Engineer: A tryptophan, flanked by leucine and tyrosine, marks the largely helical site on our target, a DUF6378 domain-containing protein.

The target sequence is MLSTEILEKVKKLVSSDRAKQNGDIVENHENIGRLWSGYLQNKTKLNINILPEDVANLMVLLKIARSQGGAFNLDDFVDMTGYSAIAGQITSKRHELGDTLGVSNDKKANNK

The starting minibinder, 83 residues long, is SNNERILKTMKKMFSKKFGLTFDPDDDAAKIIEALKNSDNPDAKEFFGKYQAAKKAVDDALGPSDDEDTLILALLAAILDFFA

How do they meet?

Analyst: Structures and outcomes here are all inferred from predictions, not measured. Binder helices 1 and 4 lie against the target's L35, W36 and Y39, and the binder's tail end reaches target N22, N28 and M59. Each round modifies the incumbent, the best design so far.

Engineer: We begin with K17N and D80E. Binder K17 hydrogen-bonds to the backbone of target Q21, while D80 grazes target M59, K63, R66 and Y83. How does the pair alter recognition?

Analyst: Predicted recognition improves, and both changes carry forward. N17 only brushes target N22 and G23, and E80 has no lasting contact. The contacts don't explain the gain, and neither change can be credited alone.

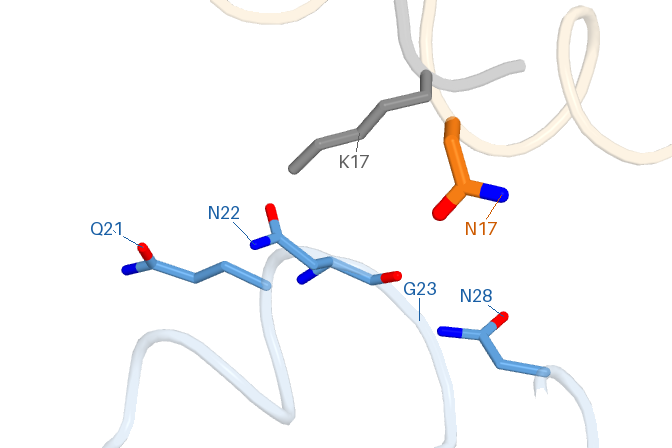
K17N near target Q21, N22, G23 and N28, with the old side chain gray, the new one orange and target residues blue. Here and below, any dashes link polar atoms that lie close in one sampled model; some don't hold up in repeat predictions, and the text doesn't count them.

Engineer: Binder F82 rests against target N28. Is the design improved by F82T?

Analyst: It appears not; predicted binding worsens sharply, so F82 stays. The variant has no reliable placement on the target. Threonine may be too small to replace the ring's broad surface.

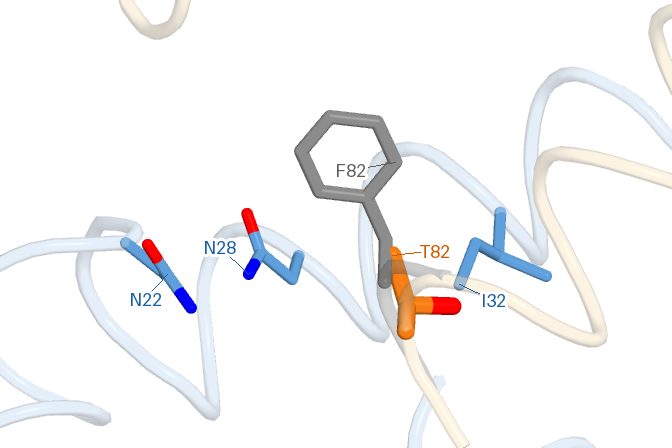
F82T overlaid on the earlier design's pose, with target N22, N28 and I32.

Engineer: Binder L79, in helix 4, touches target M59. Would you label L79Y a gain, a loss or neutral?

Analyst: A large predicted loss, and the incumbent stands. No dependable arrangement of the complex emerges, perhaps because tyrosine is too bulky for this spot.

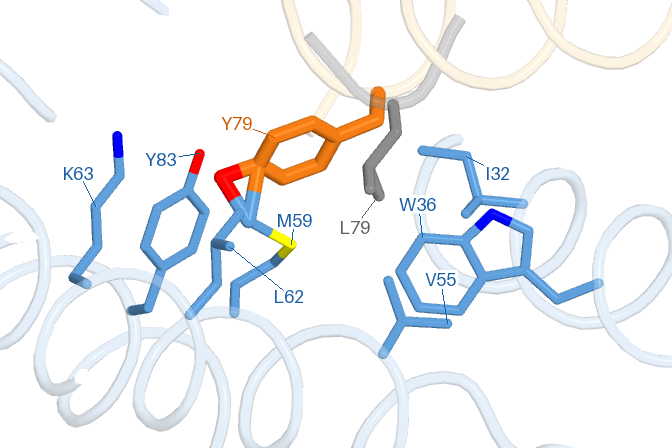
L79Y among target residues including I32, W36 and M59.

Engineer: How does L79T, replacing that same leucine against target M59, affect recognition?

Analyst: Modelled recognition improves greatly, making this the incumbent. T79 still touches M59, and now both lies against target W36 and hydrogen-bonds to it. A compact side chain whose hydroxyl can pair with the indole NH probably suits this position. Elsewhere, binder N2 bonds to the backbone of target G38 and the binder's A83 backbone to target R18, though binder K12 nears the similarly charged target R34.

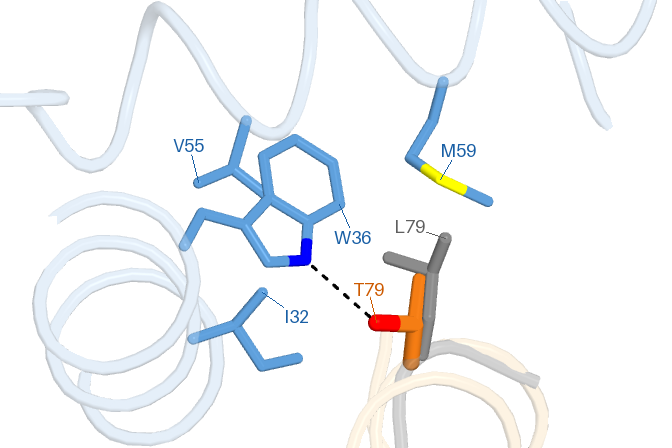
L79T with target I32, W36, V55 and M59.

Engineer: Binder T79 now contacts target W36 and M59. Does T79M improve the binder?

Analyst: Apparently not; predicted binding worsens, and T79 remains. Methionine touches target I32, W36 and M59, and binder I6 and I78 gain contacts, but the hydrogen bonds to target W36 and G38 disappear. Extra nonpolar contact seems not to make up for them.

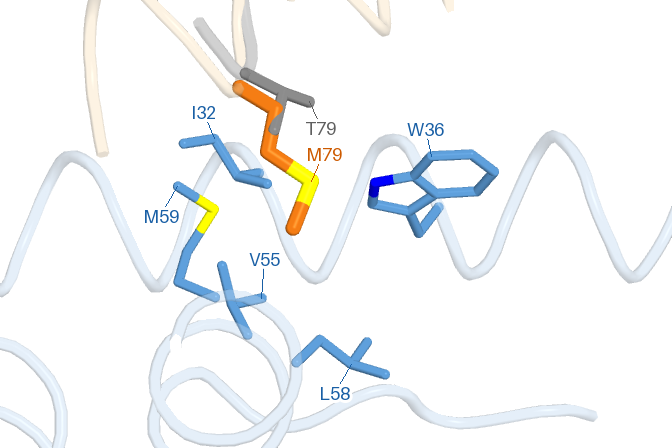
T79M with target I32, W36, V55, L58 and M59.

Engineer: Binder D25 sits in a loop, without persistent target contact. Is D25T a gain, a loss or neutral?

Analyst: Neutral in the predictions, so it isn't kept. Threonine doesn't engage the target either, which probably explains why removing the charge matters little.

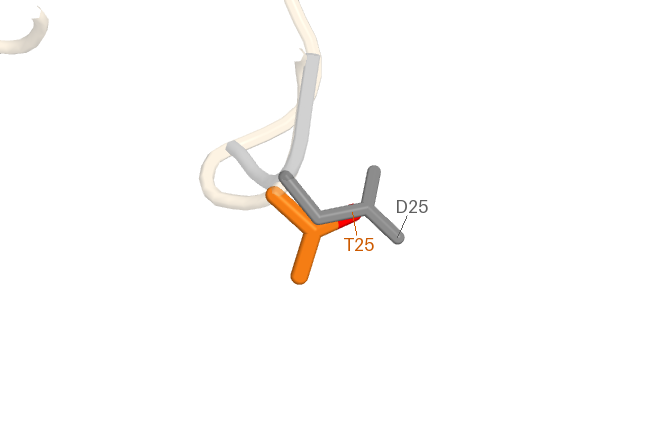
D25T, with no target residue close enough to draw.

Engineer: Binder T79 bonds to target W36, while the terminal A83 touches target M59 and Y83 and bonds through its backbone to target R18. What do T79S and A83Q together do to recognition?

Analyst: It is predicted to worsen greatly, and neither is retained. The binder cannot be placed with confidence. Serine keeps the hydroxyl but lacks threonine's methyl, and glutamine adds polar bulk at the terminus; either could be responsible.

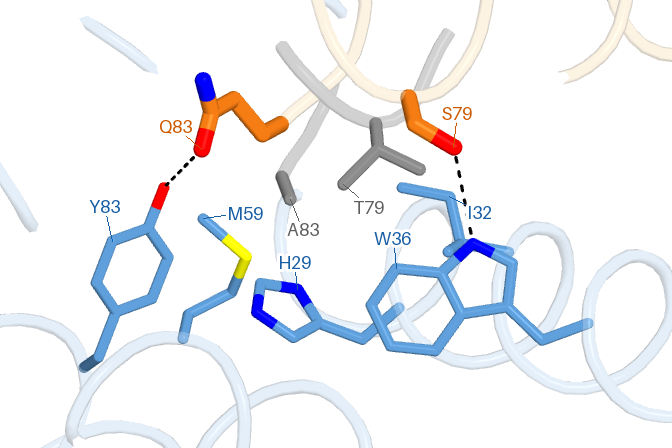
T79S and A83Q with target H29, I32, W36, M59 and Y83.

Engineer: Binder A76 is in helix 4 but makes no consistent target contact. Is A76I an improvement?

Analyst: It appears not; expected binding is about the same, so alanine stays. I76 finds no steady partner, and binder T79 loses touch with target M59. The added bulk probably lies outside the interface.

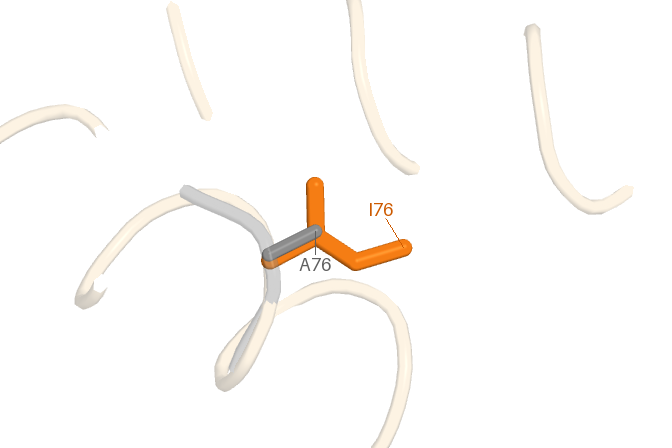
A76I, with no target residue near enough to show.

Engineer: Binder M13, in helix 1, lies against target N31. Binder F81, in helix 4, touches target N22 and bonds to it through its backbone. How would you label M13Q with F81H?

Analyst: A large computed loss, leaving the incumbent in place. Q13 only skims target N28, N31 and L35, and H81 hardly reaches N22. Binder N2 also loses its bond to target G38, and binder T9 its contact with N31. More polar side chains may loosen the packing, but their separate effects are unknown.

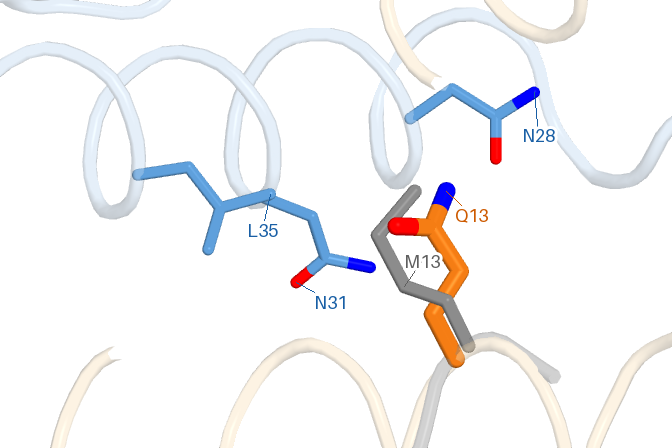
M13Q with target N28, N31 and L35.

Engineer: Binder T9, in helix 1, meets target N31 and L35, while F82 holds target N28 by packing and a backbone hydrogen bond. How do T9F and F82T alter recognition?

Analyst: Modelled recognition falls steeply, and both are dropped. There is no trustworthy pose to read contacts from. F82T was already damaging alone, so this says little about T9F.

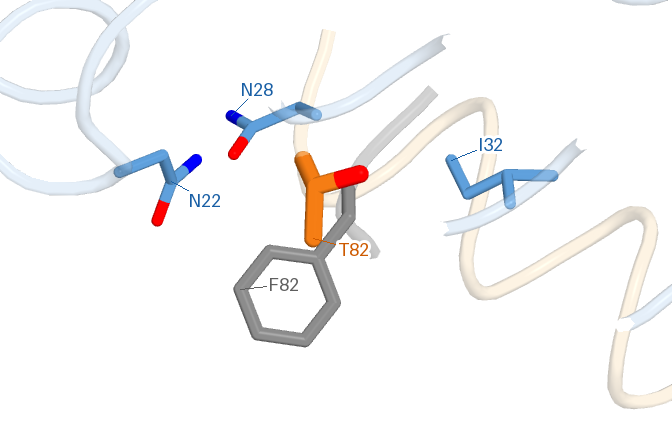
F82T with target N22, N28 and I32.

Engineer: Binder L75, in helix 4, sits against target L35, W36 and Y39. Is the binder improved by L75I?

Analyst: It appears so; predicted binding improves, and this becomes the incumbent. Of those contacts, I75 keeps only L35, and binder T79 loses target M59. Isoleucine's branching near the backbone may fit better, but the contacts don't account for the gain.

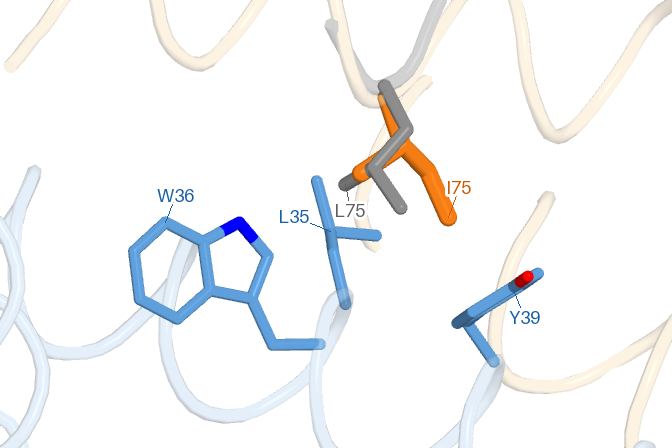
L75I with target L35, W36 and Y39.

Engineer: Binder T79 bonds to target W36, and A83 now just grazes target H29, I32 and Y83. Is T79L with A83L a gain, a loss or neutral?

Analyst: A large predicted loss, so neither carries forward. L79 contacts target I32, W36 and M59. L83 contacts target H29, I32, M59 and Y83, bonding to the last through its backbone. Yet the hydrogen bonds to target W36 and G38 vanish, as with T79M. That suggests they matter more than added packing, though A83L may share the blame.

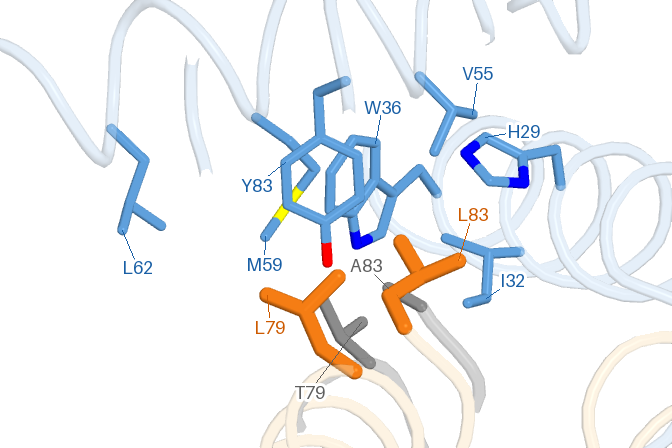
T79L and A83L among target residues including H29, I32, W36, M59 and Y83.

Engineer: In the incumbent, binder F81 only brushes target N22. How does F81I affect recognition?

Analyst: Predicted recognition is essentially unchanged, and F81 stays. The I81 backbone bonds to N22 and binder T79 regains target M59, while binder N2 loses its bond to target G38. These shifts may offset each other, and the ring seems dispensable.

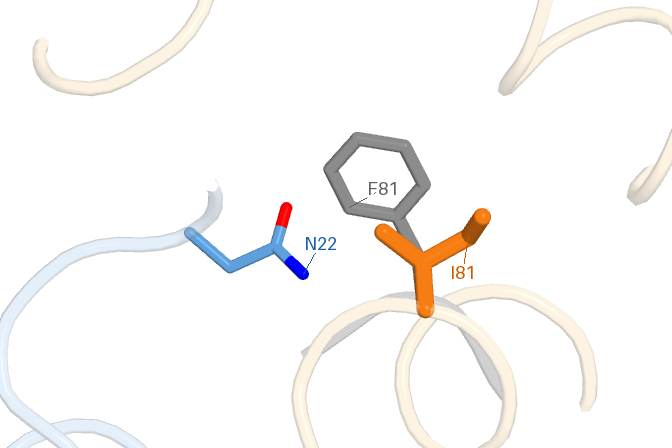
F81I beside target N22.

Engineer: Binder M10, in helix 1, leans on target L35. Does M10W make a better binder?

Analyst: It appears not; computed binding is much worse, so methionine remains. No convincing bound pose emerges. A rigid indole probably cannot fit where flexible methionine does.

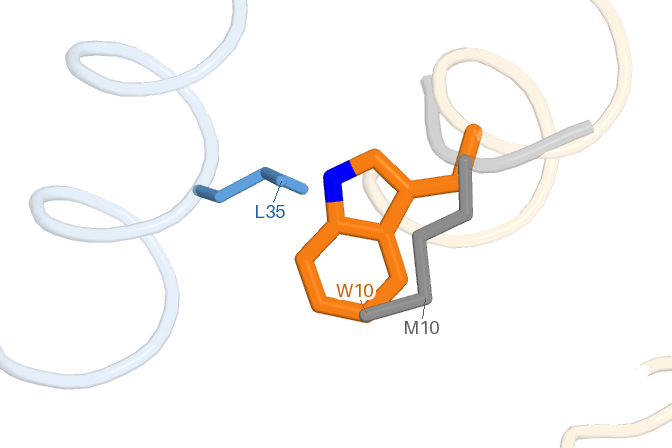
M10W overlaid on the earlier design's pose, beside target L35.

Engineer: Binder I75 touches target L35, and T79 both touches and bonds to target W36. Which label fits I75Y with T79E?

Analyst: Loss, by a wide predicted margin, and the incumbent holds. Y75 contacts target L35, W36 and Y39 and bonds to the L35 backbone, while E79 keeps both interactions with W36. Binder L72, however, loses target Y39. Tyrosine may crowd its neighbour, or glutamate may pay for partly burying its charge. A bond to W36 is evidently no guarantee.

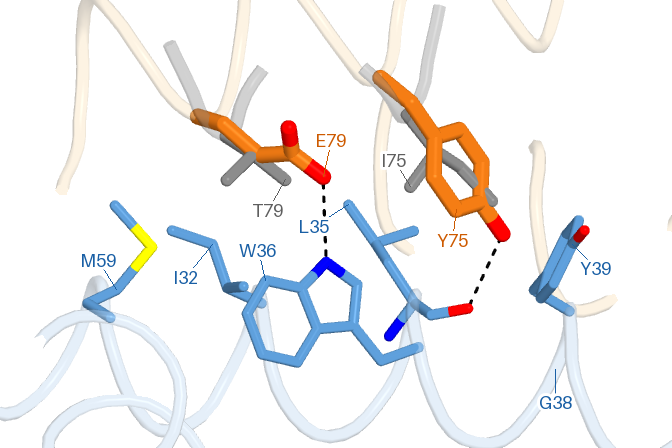
I75Y and T79E with target I32, L35, W36, G38, Y39 and M59.

Engineer: Binder F82 still lies against target N28 and bonds to it through its backbone. How does F82Q alter recognition?

Analyst: It worsens markedly in the predictions, and F82 is kept. The variant's position on the target is uncertain. Glutamine, like threonine, could offer the same backbone bond, so the missing ring is the likely cause.

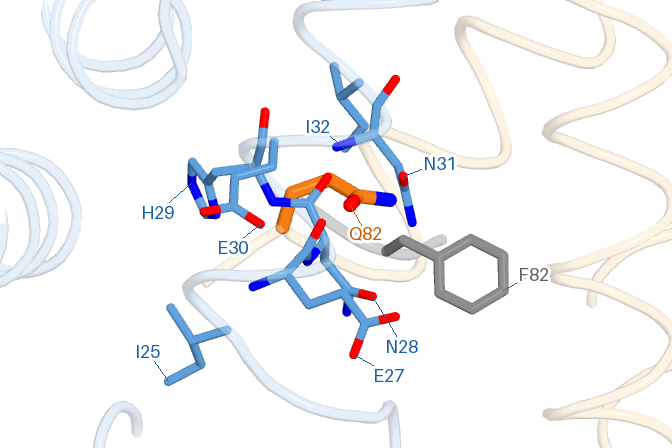
F82Q overlaid on the earlier design's pose, among target residues including E27, N28, H29 and I32.

Engineer: Which design ranks best overall?

Analyst: The one carrying K17N, D80E, L79T and L75I. It is predicted to bind far better than the start, with a confidently modelled interface.

Its sequence is SNNERILKTMKKMFSKNFGLTFDPDDDAAKIIEALKNSDNPDAKEFFGKYQAAKKAVDDALGPSDDEDTLILALIAAITEFFA

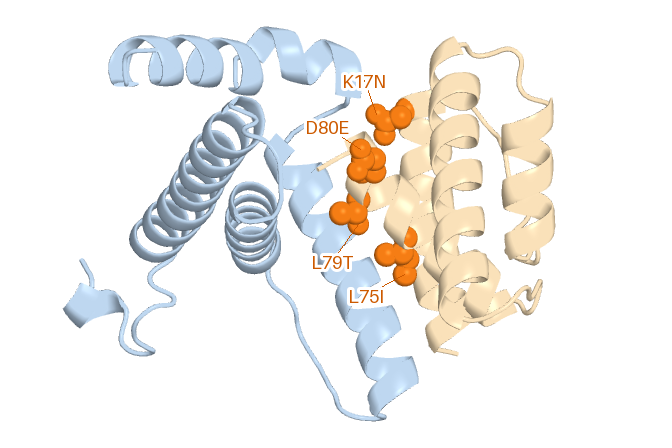
The whole final complex, with the target pale blue, the binder pale orange and side chains that differ from the start as orange spheres.

Engineer: What does this target want from a binder?

Analyst: The predictions favor two helices closing around target L35, using binder T9, M10, I75 and I78, with binder L72 against target Y39. The clearest preference is threonine at binder position 79, compact and able to hydrogen-bond to target W36. Isoleucine is preferred to leucine at 75, and phenylalanine to either polar replacement at 82, against target N28.

Along helix 1, binder N2 and N3 bond to target N42, I6 meets target G38, M13 meets target N31, and K16 forms a salt bridge with target E27, though none of these is varied alone. Binder positions 25, 76 and 81 each tolerate the single change tried.

The predictions argue against large aromatics at binder positions 10 and 79, against removing the ring at 82, and against trading T79 for a larger nonpolar side chain, even when that brings more contact with the target.